The surface covered by the binder lay along an exposed β-strand of the target, a bacterial glycosyltransferase 2-like domain-containing protein. Hydrophobic side chains flanked this strand, supplied by a helix on one side and by loops on the other, and the target's N-terminal segment ran nearby. All structures and binding effects described here were computed, and none was measured.

Target sequence: MNPDAFLPSDYISQAIQVMHENPGAAVVSGKLLGYNLQAMKPTGKIDSAGVFRKWYGRWYDRGQGEEDQGQYALIENLPAACGALMCCRIKALQPFGENIFDPDFFLYKEDIELGIRLRKDGWKLIYDPRLFAYHCRGWGGRAEVSYNLRLTAARSEVLLYRKHPERYFLWAYLKLFLVRVFRL

Starting sequence of the 65-residue minibinder: MKKRIFFFDLEDQDEDLEFIFKNLTSDETFENLSKIFLDFAKKNKGFAKVKISRKEFDYDDDYDR

Here is the predicted structure of the unmutated complex.
């Protein structure tokens, strides 16, 4: 059985410290890095340095696939945190009850949707590069993701904009059309 | 296809936190993470409490709504 993630031994202490330094933060998150199990070493690539939105409405993981050269070294507010690695203040989650992720989202975008709700409640989401973890199953590009997963992601993005309307929702519908019709 | 979410709730003297790890499939990873959180709780002489849980979901092609 191969592990699919590694967490530094001081991760918990660091996350607690970042939360204490930022009382307005509902979520603290960091850098998700690639790790090659067969070579027993980091890949040198970033899986995610936070989740951001293009001007036309597409949500994406910042830095995904890039060589990590220290380009994301600043502590900053995020529009959304990557759900693969979140430290959440329970006080901020209390309004959402037992199921903090909206069950209408099956696989994708529920972490982005949570971030939107938290920011509407007045909380911040913090990226701090002192926090990091290794992910042994890095993002492998669109061609390595099955059609059903790509379709699920496209439908989730449409659902995201139906629940949280933005003027640029047309991208989500176009992407769903392209995936369904051309299997793109 | 299975979607897994690991939850580690940490009650600490100053703050209650929930650590969430989505899209991990390895039982070894769950065991390793659990050990890290439990060791943290022991180091704090019982003032930190850890609640560990996970949720698993099966993807079904017929549920594309």
């Amino acid at each position: 059985m191969n592990p699919d993630a590694f967490l530094p031994s001081d991760y918990i202490s660091q996350a607690i410290q970042v939360m204490h330094e930022n009382p307005g933060a509902a979520v603290v998150s960091g850098k998700l890095l690639g790790y090659n199990l067969q070579a027993m070493k980091p890949t040198g690539k970033i899986d995610s340095a936070g989740v951001f939105r293009k001007w036309y409405g597409r949500w994406y993981d910042r830095g995904q696939g890039e060589e990590d050269q220290g380009q994301y070294a600043l502590i900053e507010n995020l529009p959304a945190a990557c759900g693969a690695l979140m430290c959440c203040r329970i006080k901020a989650l209390q309004p959402f009850g037992e199921n903090i992720f909206d069950p209408d989202f099956f696989l994708y975008k529920e972490d982005i949707e949570l971030g939107i709700r938290l920011r509407k409640d007045g909380w911040k989401l913090i990226y701090d590069p002192r926090l990091f973890a290794y992910h042994c199953r890095g993002w492998g590009g669109r061609a390595e993701v099955s059609y059903n997963l790509r379709l699920t992601a496209a439908r989730s993005e449409v659902l995201l904009y139906r629940k949280h309307p933005e003027r640029y929702f047309l991208w989500a519908y176009l992407k769903l059309f392209l995936v369904r019709v051309f299997r793109l | 296809m299975k979607k897994r979410i690991f939850f580690f709730d940490l009650e600490d003297q100053d703050e209650d936190l929930e650590f969430i790890f989505k899209n991990l499939t390895s039982d070894e990873t769950f065991e390793n993470l659990s050990k890290i959180f439990l060791d943290f709780a022991k180091k704090n002489k019982g003032f930190a409490k850890v609640k560990i849980s996970r949720k698993e979901f099966d993807y079904d092609d017929d549920y594309d709504r």

In the starting model, the binder's second strand, D16 to K22, formed backbone hydrogen bonds with target G83, M86, C88 and I90. Each variant was compared with the baseline, the best design up to that point, and all substitutions refer to the binder.

The variant combining F19L, I20V, L24R and T25P gave a large predicted loss. Binder F19 had rested against target Y11, I12, A15 and C87, and I20 against C88 and F101, while L24 and T25 met the target's N-terminal segment. No reliable complex was obtained. Smaller strand side chains may have underfilled the interface, and proline lacks the groups with which T25 could donate a hydrogen bond to target D4.

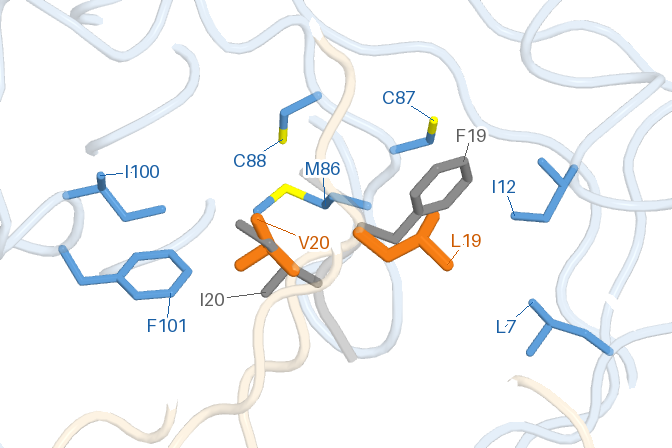
Binder I20V and F19L near target I12, C87, C88 and F101, with old side chains gray, new ones orange and target residues blue. Only one of the repeated predictions is pictured each time, with dashes for its possible hydrogen bonds; some don't hold up in repeat predictions, and the text doesn't count them.

With K3E, E15K, I20V and D64T, predicted affinity was lower. Binder K3 had formed a salt bridge with target E110 and a hydrogen bond to the F106 backbone; glutamate, which E110 would be expected to repel, held neither. The salt bridges from binder E15 to target R89 and from D64 to R155 also disappeared, whereas V20 preserved the strand pairing. The charge changes were plausible causes, although none was tested alone.

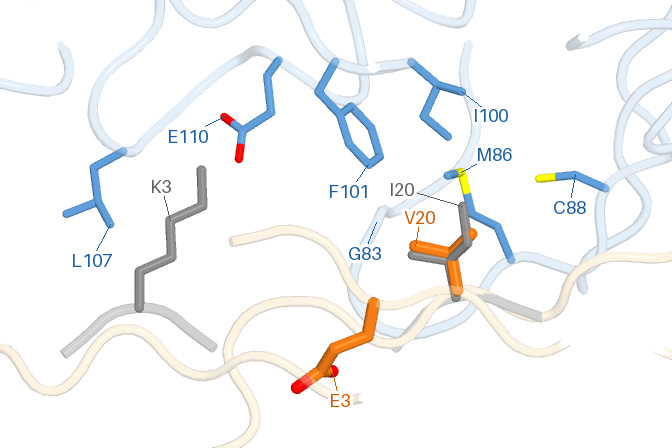
Binder I20V and K3E with target M86, F101 and E110.

Computed binding fell steeply with D9Y, L10P, L17E and F40Y, and the variant could not be placed with confidence. Binder D9 had touched target I90, while L10, L17 and F40 had converged on target I16. Glutamate at position 17 would bring a charge into this nonpolar patch, and proline could distort the binder's first strand.

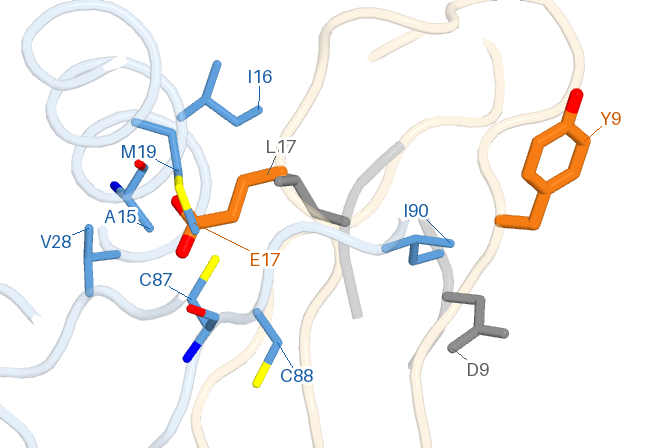
Binder D9Y and L17E, overlaid on the earlier pose, near target I16, M19 and I90.

The pair F21R and F40H was strongly disfavored by the calculation. Binder F21 had lain against target L7 and L85, and F40 against I12 and I16. There was no dependable pose to inspect, but both substitutions placed more polar groups opposite aliphatic side chains, which could offer little compensation for the loss of bound water.

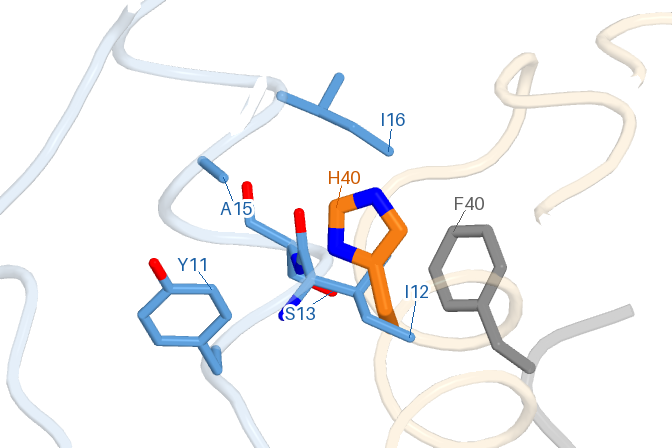
Binder F40H, overlaid on the earlier pose, beside target I12 and I16.

D14T with E28M was predicted to be severely damaging. Binder D14 had only grazed target H20, and E28 had leaned on target P3. These modest contacts did not explain why the variant lacked a credible pose.

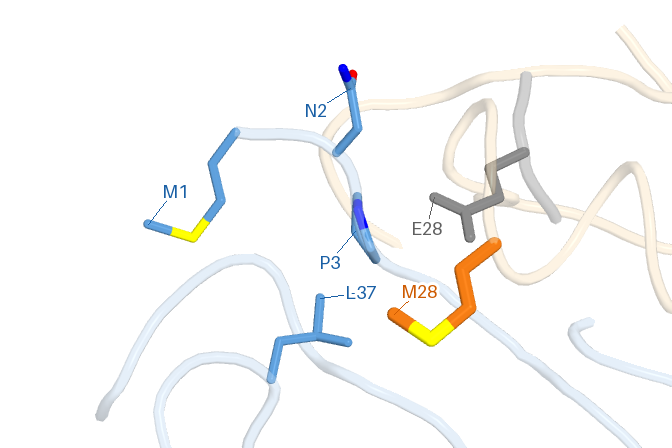
Binder E28M near target M1, N2 and P3.

For D14E, L17M, F19L and N23W, computed binding went down. Binder M17 still reached target I16 and M19 but no longer C87. L19 touched target L85 and C87, having lost the phenyl ring's reach to Y11, I12 and A15. Binder E14 made no lasting contact, and although W23 settled against target A84, the neighboring K22 lost its backbone hydrogen bond to target G83. Poorer coverage of the helix and a frayed strand end probably outweighed the added packing.

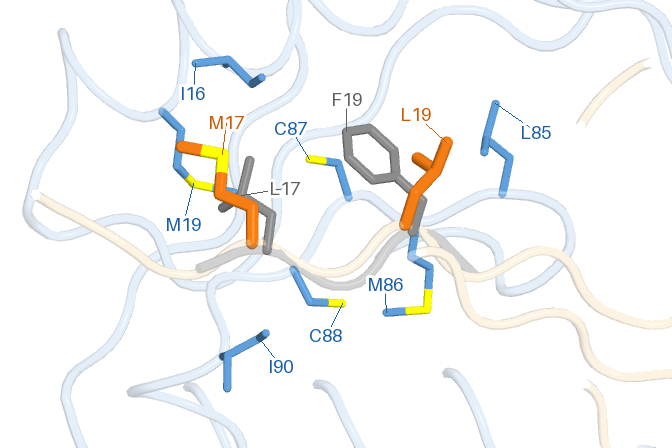
Binder F19L and L17M with target I16, M19, L85 and C87.

K22L together with L33I was predicted to be advantageous, and the variant became the baseline. Binder L22 gave up the lysine's salt bridge to target E110, yet retained the backbone bond to G83, stayed against F101 and E110, and also reached D111. Binder I33 touched target L7 as leucine had. The contacts pointed to position 22, where a nonpolar side chain may have suited the ring of F101, but a contribution from I33 could not be excluded.

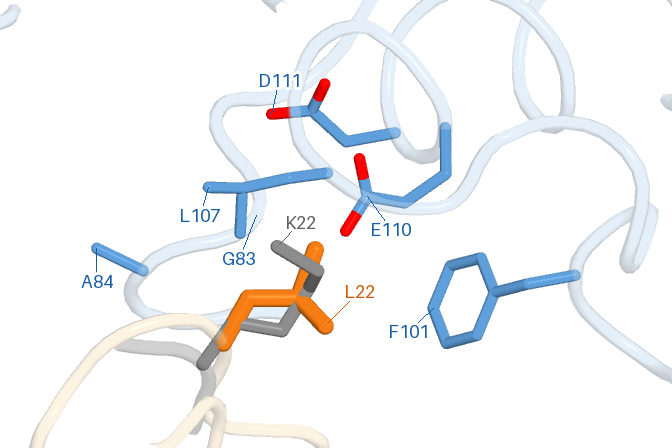
Binder K22L among target G83, F101, E110 and D111.

The set D9N, Y59E, D62N and D64E was predicted to be tolerated, with no gain, and was not kept. Binder N9 remained at the margin of target I90, and position 59 exchanged contact with target L107 for F106. The binder's tail lost its contacts with target N148 and its salt bridge to R155, suggesting that these contributed little.

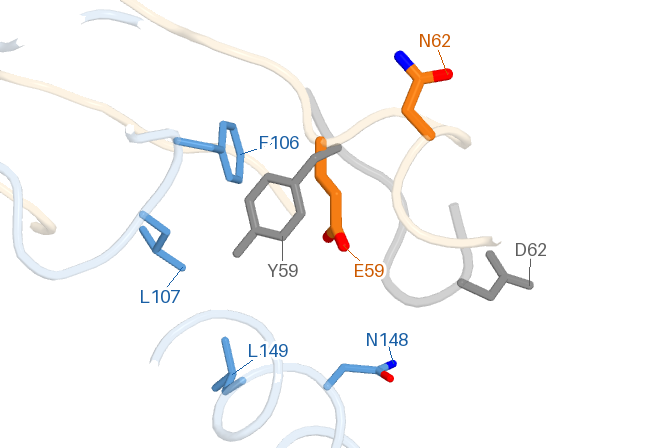
Binder Y59E and D62N near target F106, L107 and N148.

Predicted affinity was much lower after E18D and F37L. Binder L37 still met target I12, but D18 made its backbone bond to target I90 instead of C88, and binder I20 now paired with C88. The strand had apparently slipped in register. In this displaced pose, binder K3 lost its bonds to target F106 and E110, and E15 its salt bridge to R89. Aspartate's low strand propensity may have encouraged the slip, as might the smaller side chain at position 37.

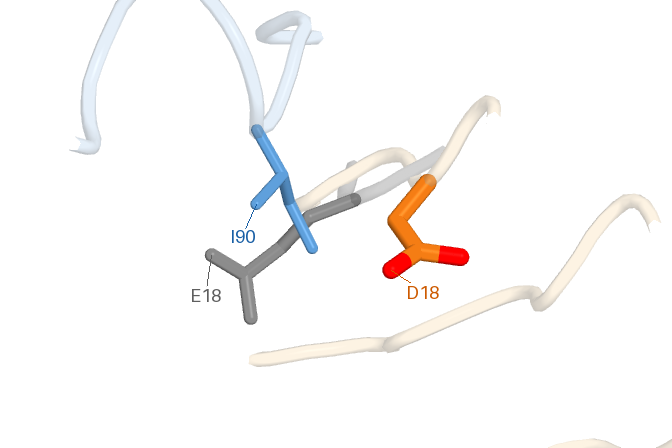
Binder E18D beside target I90, with the old binder overlaid on the new pose.

D61I and D62E left computed binding essentially unchanged, and the baseline stood. Binder I61 stayed against target N148 without the earlier backbone hydrogen bond, and E62 brushed the same residue. The salt bridge from binder D64 to target R155 was again lost at no evident cost.

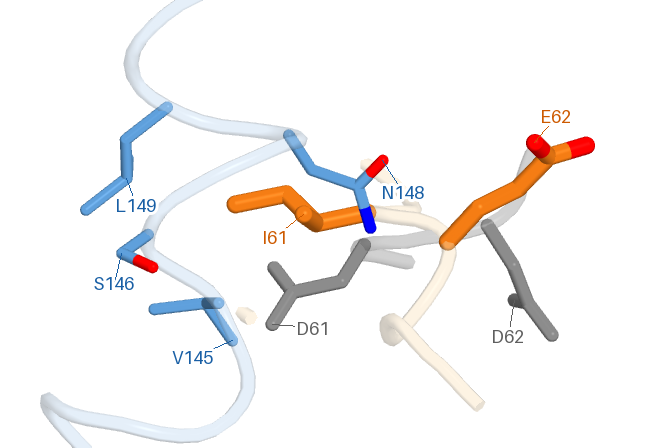
Binder D61I and D62E near target N148 and L149.

A large predicted loss followed K3Q, F21I, L22V and L24F. The uncharged Q3 retained none of the lysine's contacts with target F106, L107 and E110. Binder I21 and V22 made only glancing contacts around target A84, the backbone bond to G83 was gone, and F24 touched target D4 but not A5. The binder shifted, bringing its Y59 to target A84 and E110. The smaller, β-branched residues may have been unable to secure the end of the strand.

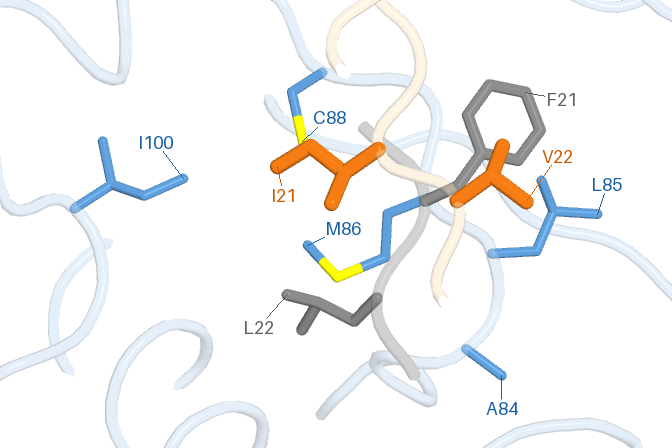
Binder L22V and F21I near target A84 and L85, with the old binder overlaid on the new pose.

E15L, L24M, T25K and T29S produced a predicted gain, and all were carried into a new baseline. Binder L15 abandoned the salt bridge to target R89 and lay against I16, M19 and H20, extending the nonpolar cover of the helix. Binder M24 kept contact with target A5, K25 kept a backbone hydrogen bond to D4, and S29 reproduced the threonine's bonds to both. Elsewhere, binder I33 reached target A5 and F57 reached F106. Trading an exposed ion pair for hydrophobic burial was an attractive explanation, though E15L was never isolated.

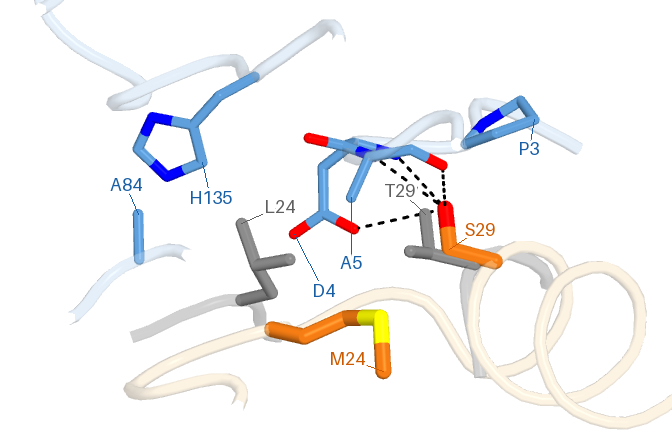
Binder T29S and L24M beside target P3, D4 and A5.

The combination of D9E, F19Y, S26M and E28K was predicted to be highly damaging. Binder D9 had scarcely met target I90, whereas S26 and E28 had rested on target P3. No trustworthy pose emerged. Tyrosine would add a hydroxyl where binder F19 fitted among target I12, A15 and C87, a possible cause that could not be separated from the other substitutions.

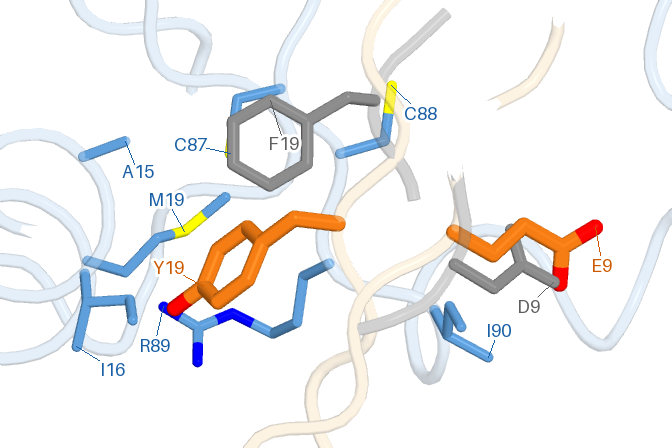
Binder F19Y and D9E, overlaid on the earlier pose, near target A15, C87 and I90.

The calculation was indifferent to D27E with F57I, and neither was retained. Binder position 27 had no stable contact before or after. I57 lost the phenylalanine's contact with target F106, while binder K55 released the target E98 backbone and Y59 released L107. These third-strand contacts therefore seemed secondary.

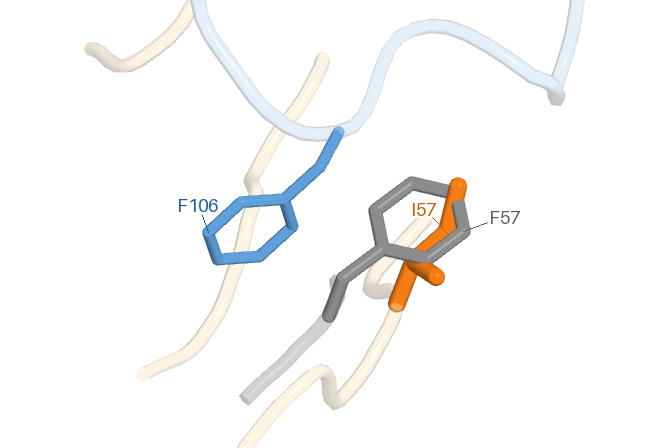
Binder F57I and target F106.

E18V with N23E was likewise predicted to be tolerated, without displacing the baseline. Binder V18 maintained the backbone bond to target C88 and the contact with I90, but lost L93. Valine favors strands, which may explain why the pairing survived here and not with aspartate. Binder E23 gained contact with target A84 and a salt bridge to R137, perhaps offset by binder I20 leaving target C88 and Y63 leaving F106.

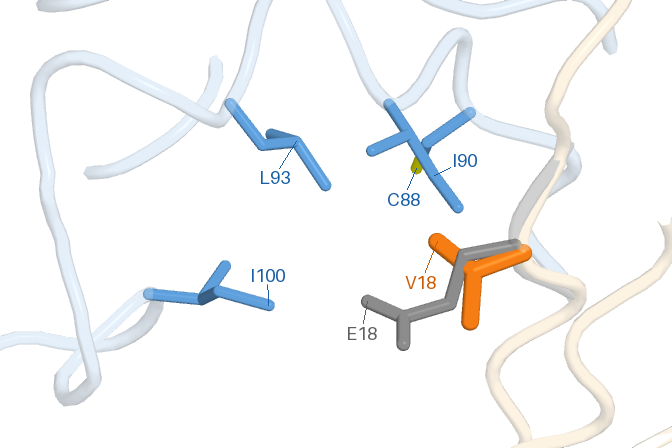
Binder E18V near target C88, I90 and L93.

The best design thus carried E15L, K22L, L24M, T25K, T29S and L33I. Its interface was confidently modelled, and its predicted binding was far stronger than that of the starting design.

Final sequence: MKKRIFFFDLEDQDLDLEFIFLNMKSDESFENISKIFLDFAKKNKGFAKVKISRKEFDYDDDYDR

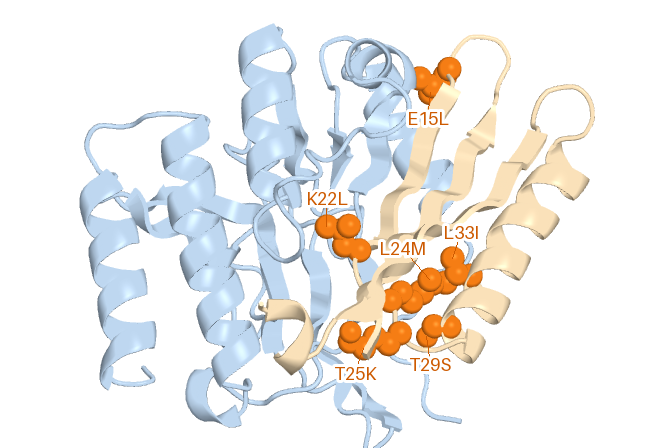
The final complex, with the target pale blue, the binder pale orange and side chains differing from the start as orange spheres.

Overall, the predictions favored a binder strand held in register from position 16 to 22, with glutamate or valine at 18 and hydrophobic residues on both faces. Binder L17 and F19, supported by L10, L15, F37 and F40, covered the target helix around I12, I16 and M19. Binder F21 met target L85, while I20 and L22 covered F101. The preferred designs also kept lysine at binder position 3 opposite target E110, and a small hydroxyl residue at 29 for target D4 and A5. Salt bridges to target R89 and R155 appeared dispensable. With the caveat that substitutions were always tested in groups, the calculations argued against charged or polar groups in the hydrophobic patches, smaller side chains at binder positions 19 to 22, aspartate at 18, proline at 10 or 25, and removal of the positive charge at 3.